# Side-chain replacements in a minibinder against dihydroneopterin aldolase

Target, a Bacteroidota/Chlorobiota dihydroneopterin aldolase: MMDRLTIQGLQYHGKHGWYDQEKIDGNHFEVDVEVHGAFRGVSQLDQVADYEAMDKEIRSIMEGRSIDLIETICEQIGECLKSKMPAGSKSLSVRVRKVPPPIETPSAYAEIQMSWEIVDG

Starting binder, 89 residues: SLGRSPEELGRVYARAAAVSEDFNDIVERVAAELRILRPDAWRIAAPTKWRLKREFFREEHGIRPSQAGKNAEGLHLEFMEWLRRLARQ

The predicted pose of the binder on its target:
């Protein structure tokens, strides 16, 4: 049995996308982070997720150079965060949504989700 | 949407974009005008921008935004001026 910690709907604007209008004007993105692990019995701040630090790491990617695909964005976020989760963490999941994808057919978003095992090392 | 028409949301967006090129500031202005919280305004502003951009490209150039090609930067500047005209309506 594992406990779950989530921070959902982190909103970023970034010049990521495949087409030139996306790279010039930018898109709106939402990021969810979900961590599974053993989080009971904590009493100290350094035993829990540092939401401000996570925001800063994600923001650095989202406000950095243009990235073509949300799959690449999601992979980079997860690789950055996996070593920075609190003690007791066993797995990390990241979702990235492009809201909306700038395609002709109206749609709410395009979303990629990826997961990582967190290994004590 | 909050019971607002796409046309009304388009004008709200255009007014905000007429005074700022920073999307975060545009969202704050949209939130203020619609009297809604910023997270909801983000979810309104982004689709509204892309809908208006598709409308501009179709009406003024007969193409989709993905078809801008080498003219992409110039067409984006025309879109910004088109928004300023929309804001005055």
């Amino acid at each position: 049995m594992m406990d779950r910690l989530t921070i959902q709907g982190l909103q970023y604007h970034g010049k990521h996308g495949w087409y030139d209008q996306e790279k010039i004007d930018g898109n709106h993105f939402e990021v969810d982070v979900e961590v599974h692990g053993a989080f009971r019995g904590v009493s100290q701040l350094d035993q829990v997720a540092d939401y401000e630090a996570m925001d800063k790491e994600i923001r650095s990617i989202m406000e950095g150079r243009s990235i073509d695909l949300i799959e690449t964005i999601c992979e980079q976020i997860g690789e950055c965060l996996k070593s920075k989760m609190p003690a007791g963490s066993k797995s990390l999941s990241v979702r990235v949504r492009k809201v909306p994808p700038p395609i002709e057919t109206p749609s709410a978003y395009a979303e990629i989700q990826m997961s990582w095992e967190i290994v004590d090392g | 949407s909050l019971g607002r028409s796409p046309e009304e949301l388009g004008r709200v967006y255009a007014r905000a974009a007429a005074v700022s090129e920073d999307f975060n500031d545009i969202v704050e202005r949209v939130a203020a005008e619609l009297r809604i919280l910023r997270p909801d305004a983000w979810r309104i502003a982004a689709p509204t921008k892309w809908r208006l951009k598709r409308e501009f490209f179709r009406e003024e150039h007969g193409i989709r935004p993905s078809q801008a090609g080498k003219n992409a930067e110039g067409l984006h500047l025309e879109f910004m001026e088109w928004l300023r005209r929309l804001a005055r309506q």

The target's site spanned strands carrying Gln11, Tyr12, His13, His28 and Glu30, a helix carrying Asp20, Gln21, Ile24 and Asp25, and loops around Tyr19 and Pro100. The binder lay across it mainly through helix 3, with support from helices 2 and 4 and a loop.

All structures and outcomes here were computed, and none was confirmed by experiment. Each step modified the parent, meaning the best design up to then. All replacements were in the binder.

## Lys53Gly

Lys53Gly was predicted to weaken binding greatly. In helix 3, the lysine had hydrogen-bonded to target Gln21, formed a salt bridge with target Asp25 and packed against both. Glycine offers none of that and tends to destabilize helices. The variant had no reliable bound structure.

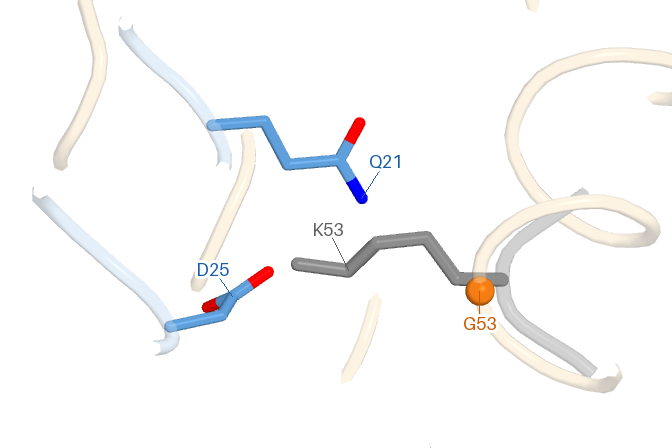
Lys53Gly near target Gln21 and Asp25, with the old side chain gray, the new one orange and target residues blue. In every panel, a dashed line is a polar contact in that particular model; the text goes by what most predictions agree on, which may be fewer bonds.

## Lys53Phe

Carrying Lys53Phe, the binder was expected to attach far less firmly, and its placement was again uncertain. Phenylalanine supplies bulk but no charge or side-chain hydrogen bond, suggesting that filling the space was not enough.

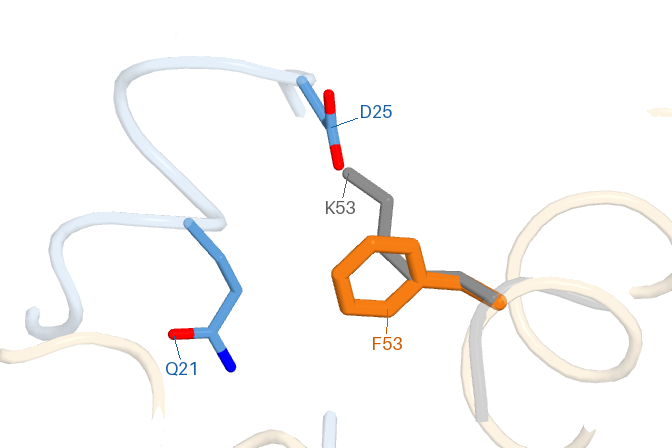
Lys53Phe beside target Gln21 and Asp25.

## Lys53Tyr/Gly69Asn

The Lys53Tyr/Gly69Asn variant was predicted to associate much less readily than the parent. No dependable complex emerged. Tyrosine can hydrogen-bond but cannot replace a salt bridge, which fitted the earlier losses at 53. However, the loop replacement at Gly69, which had only grazed target Asp20, could also have contributed.

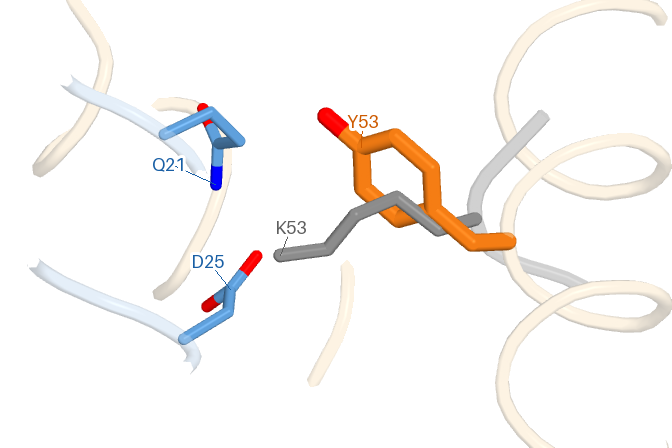
Lys53Tyr with target Gln21 and Asp25.

## Phe57Arg

Phe57Arg sharply reduced predicted binding. The helix 3 ring had rested against target Gln21, and the arginine variant could not be placed with confidence. That modest contact hardly explained so large a loss; the ring may also have supported the binder's own fold.

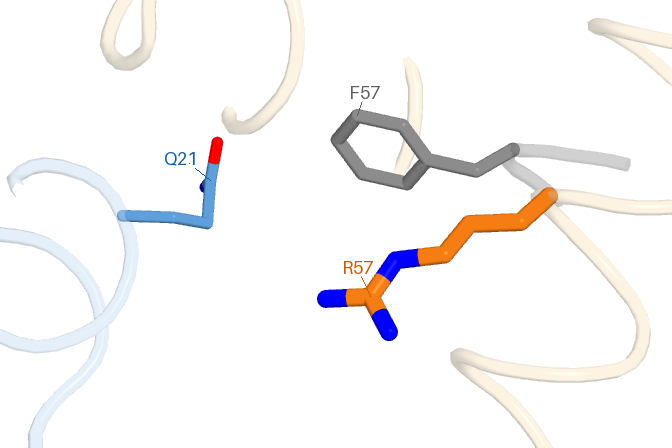
Phe57Arg next to target Gln21.

## Trp42Arg/Pro47His

With Trp42Arg/Pro47His, both in helix 3, the binder was expected to hold much more firmly, and this became the parent. Arg42 kept tryptophan's contacts with target Gln11 and His28 but lost Tyr12 and His13. His47 retained proline's packing on target Pro100 and also reached target Ala108, hydrogen-bonding to its backbone.

The new bond and the removal of a helix proline were plausible benefits, but neither replacement was tested alone.

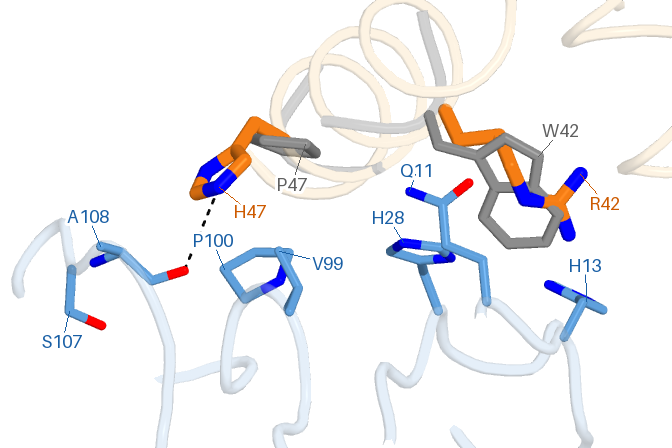
Trp42Arg/Pro47His among target Gln11, His13, His28, Pro100 and Ala108.

## Lys49Tyr

The Lys49Tyr variant was modelled as associating far less readily. Lys49, in helix 3, had made a salt bridge to target Asp25 and a hydrogen bond to the target's Gly26 backbone. Tyrosine made neither, although it touched and hydrogen-bonded to Asp25. A neutral donor seemed a poor substitute for a positive charge here.

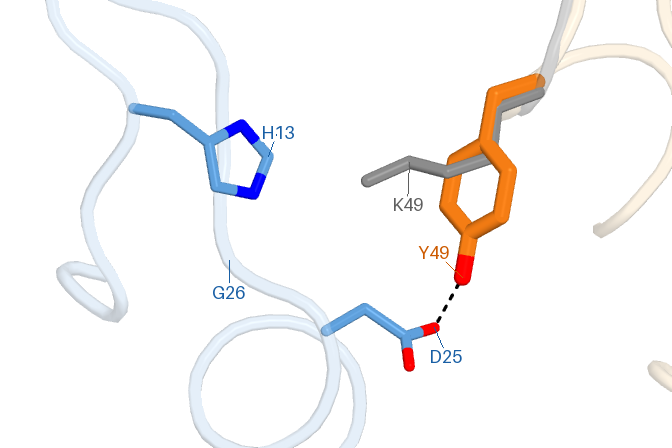
Lys49Tyr near target His13, Asp25 and Gly26.

## Glu73Pro

Glu73Pro strengthened predicted binding and was carried forward. In helix 4, glutamate had packed against target Ile24, which proline only brushed. Elsewhere, binder Trp50 left target Gln21 and gained packing and a backbone hydrogen bond with target Ile103, while binder Lys49 lost its Gly26 bond.

The benefit may have been indirect: proline can suit the start of a helix, and this one removed a negative charge near the target's acidic Asp20 and Asp25.

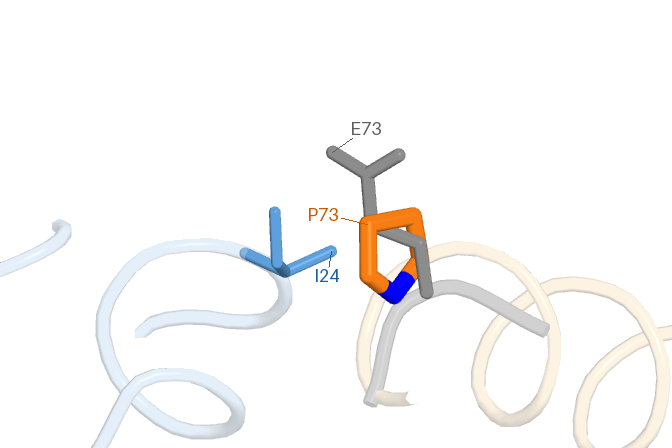
Glu73Pro beside target Ile24.

## Arg42Phe

Carrying Arg42Phe, the binder was expected to attach more firmly, making this the new parent. Phenylalanine kept the contacts with target Gln11 and His28 and recovered Tyr12, while binder Phe23 also reached His28. A flat, rigid ring probably suited this strand surface better than a flexible, charged chain.

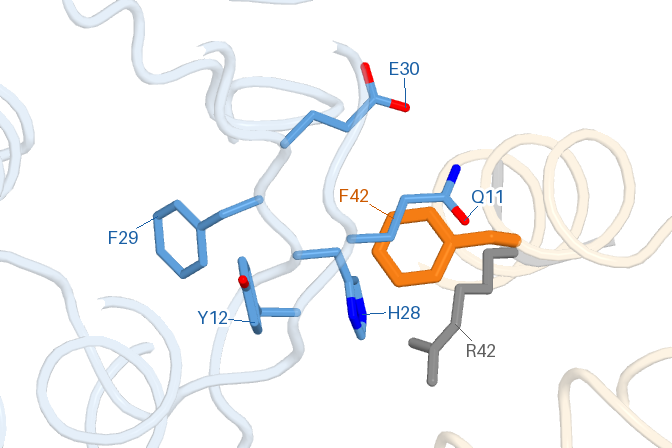
Arg42Phe against target Gln11, Tyr12, His28, Phe29 and Glu30.

## Ala46Val

The Ala46Val variant was predicted to associate much less readily than the parent. Both side chains touched target His28 from helix 3, but with valine, neighboring binder His47 lost its packing and hydrogen bond to target Ala108. The branched side chain likely crowded a close-fitting spot.

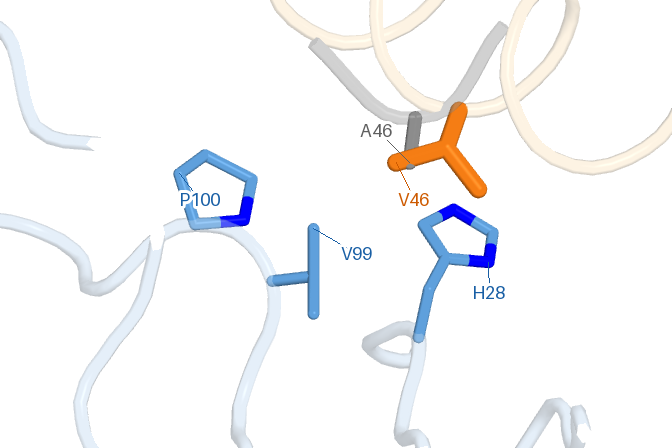
Ala46Val near target His28, Val99 and Pro100.

## Phe42Leu/Ala72Asn

Phe42Leu/Ala72Asn weakened computed binding considerably. Leucine kept target Gln11 and His28 but lost Tyr12. In helix 4, asparagine held no lasting target contact where alanine had fitted against Asp20 and Gln21. Binder Trp50 also lost target Ile103. Either replacement, or both, could have been responsible.

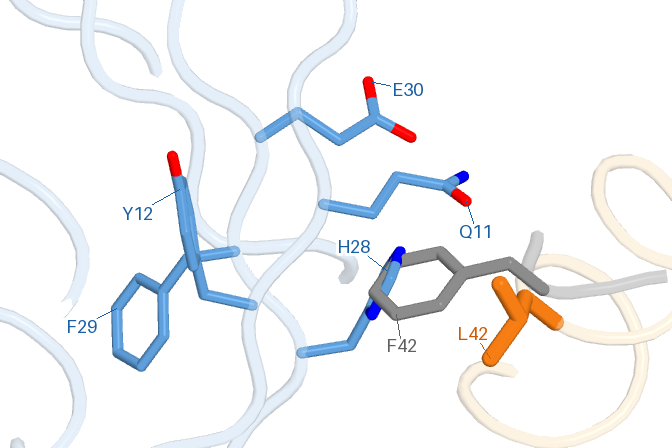
Phe42Leu with target Gln11, Tyr12, His28, Phe29 and Glu30.

## Gly69Phe

With Gly69Phe, the binder was expected to attach less firmly. Glycine had scarcely touched the target, whereas the ring met its Tyr19, Gln21, Glu22 and Pro102. However, binder Lys53 and Pro65 both lost contact with Gln21. The added packing apparently came at the cost of more useful interactions.

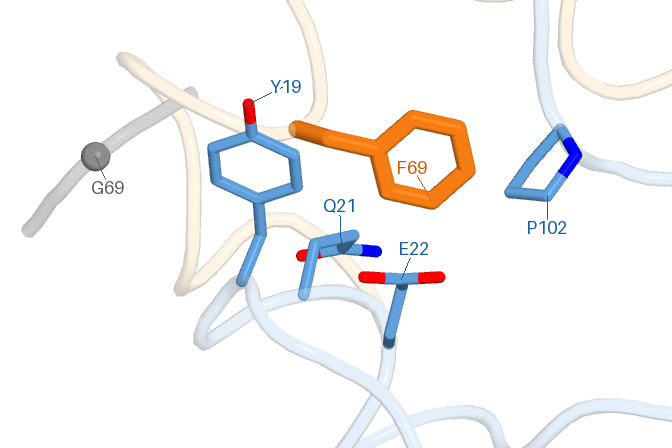
Gly69Phe near target Tyr19, Gln21, Glu22 and Pro102, with the old binder laid onto the new pose.

## Phe23Asn/Ala72Lys

The Phe23Asn/Ala72Lys variant was predicted to associate far less readily. In helix 2, phenylalanine had covered target His13 and His28, while asparagine reached only His13. Lys72 lost alanine's contacts with target Asp20 and Gln21, despite a charge complementary to Asp20. The two effects could not be separated.

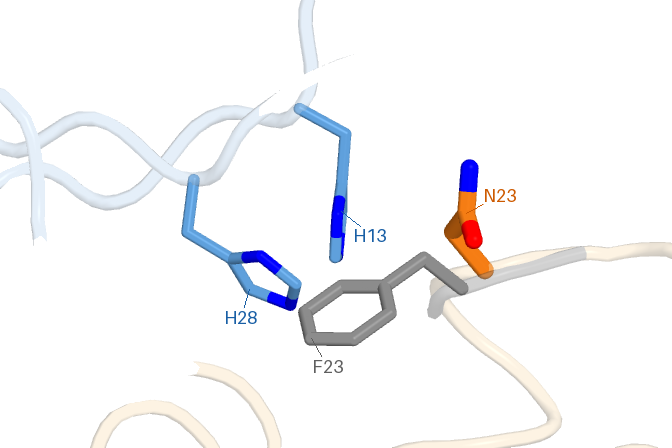
Phe23Asn beside target His13 and His28.

## Ser66Gly

The predicted effect of Ser66Gly was weaker binding. The loop serine had leaned on target Tyr19, and glycine made no consistent contact. Binder Lys53 also lost its hydrogen bond to target Gln21, and binder Pro65 its packing there, perhaps because the loop became more flexible.

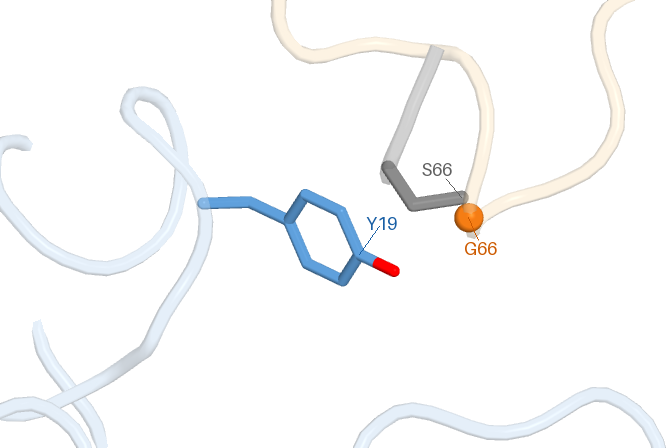
Ser66Gly next to target Tyr19.

## Phe57Tyr

Carrying Phe57Tyr, the binder was expected to attach about as firmly, so the parent was kept. Both rings only skimmed target Gln21. Binder Lys53 lost its hydrogen bond to Gln21 at no clear cost, so that bond alone probably did not explain other losses. Unlike arginine earlier, tyrosine preserved the aromatic ring.

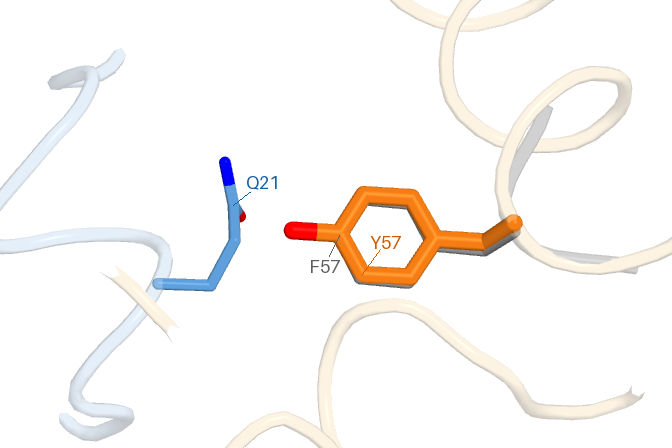
Phe57Tyr near target Gln21.

## Arg43Met/Trp50Phe

The Arg43Met/Trp50Phe variant was predicted to associate much less readily, and gave no trustworthy bound arrangement. In helix 3, Arg43 had formed a salt bridge with target Glu30, despite the like-charged target Arg97 nearby. Trp50 had covered target Pro100, Pro102 and Ile103 and hydrogen-bonded to the Ile103 backbone. Methionine lacks the charge and phenylalanine the indole NH, but their shares of the loss were unresolved.

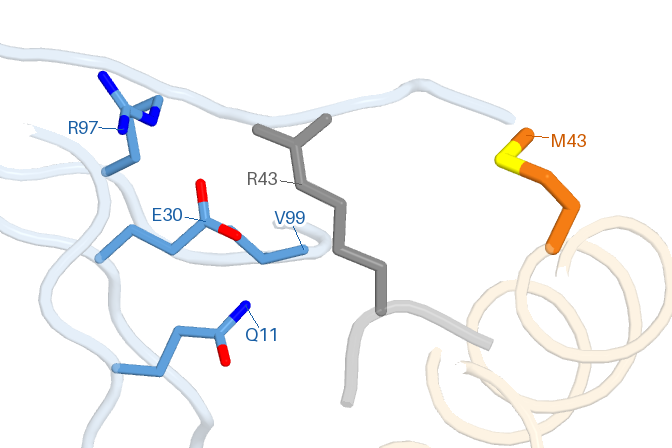
Arg43Met near target Gln11, Glu30, Arg97 and Val99, with the variant laid onto the earlier design's pose.

## Gly69His

Gly69His weakened modelled binding. Histidine reached target Tyr19, but binder Lys53 lost target Gln21, and binder Lys49 exchanged its salt bridge with target Asp25 for a backbone hydrogen bond. As with phenylalanine, a ring in this loop position seemed to disturb established contacts.

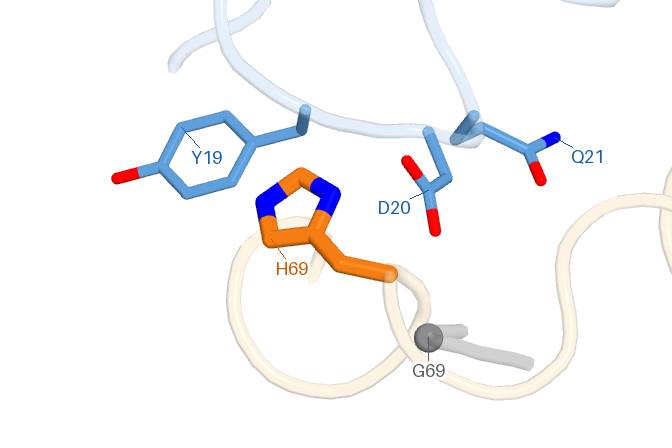
Gly69His beside target Tyr19, Asp20 and Gln21.

## The final design and what the target wants

The best design was the parent established by Arg42Phe. It differed from the start by Trp42Phe/Pro47His/Glu73Pro and had a confidently modelled interface, with far stronger predicted binding.

Final binder: SLGRSPEELGRVYARAAAVSEDFNDIVERVAAELRILRPDAFRIAAHTKWRLKREFFREEHGIRPSQAGKNAPGLHLEFMEWLRRLARQ

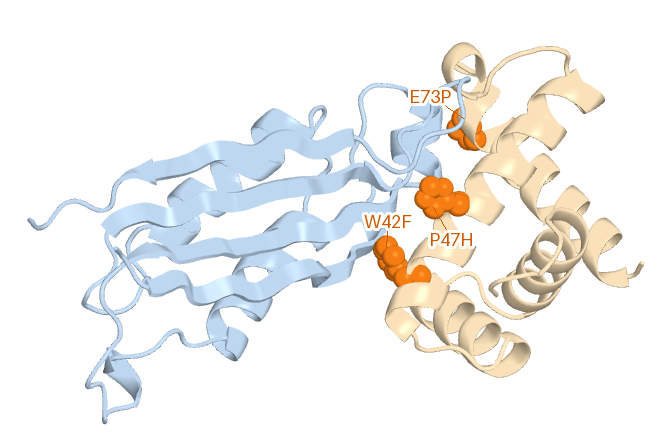
The final complex, with the target pale blue, the binder pale orange and side chains that differ from the start as orange spheres.

The predictions favored lysines at binder positions 49 and 53 to pair with target Asp25. On the target's strands, they preferred phenylalanine to arginine at binder 42, and a small alanine at 46 against His28. They also favored binder Pro73, serine at 66 beside target Tyr19, glycine at 69 and an aromatic ring at 57.

Other preferences rested on paired replacements and were less certain: binder His47 reaching target Ala108, Trp50 on the Pro100 loop, Arg43 opposite Glu30, Phe23 over His13 and His28, and Ala72 against Asp20 and Gln21.

The predictions argued against neutralizing either lysine, adding bulk at 46 or 69, and introducing arginine at 57 or glycine at 66. Extra contacts were a poor trade when they displaced those already holding the interface.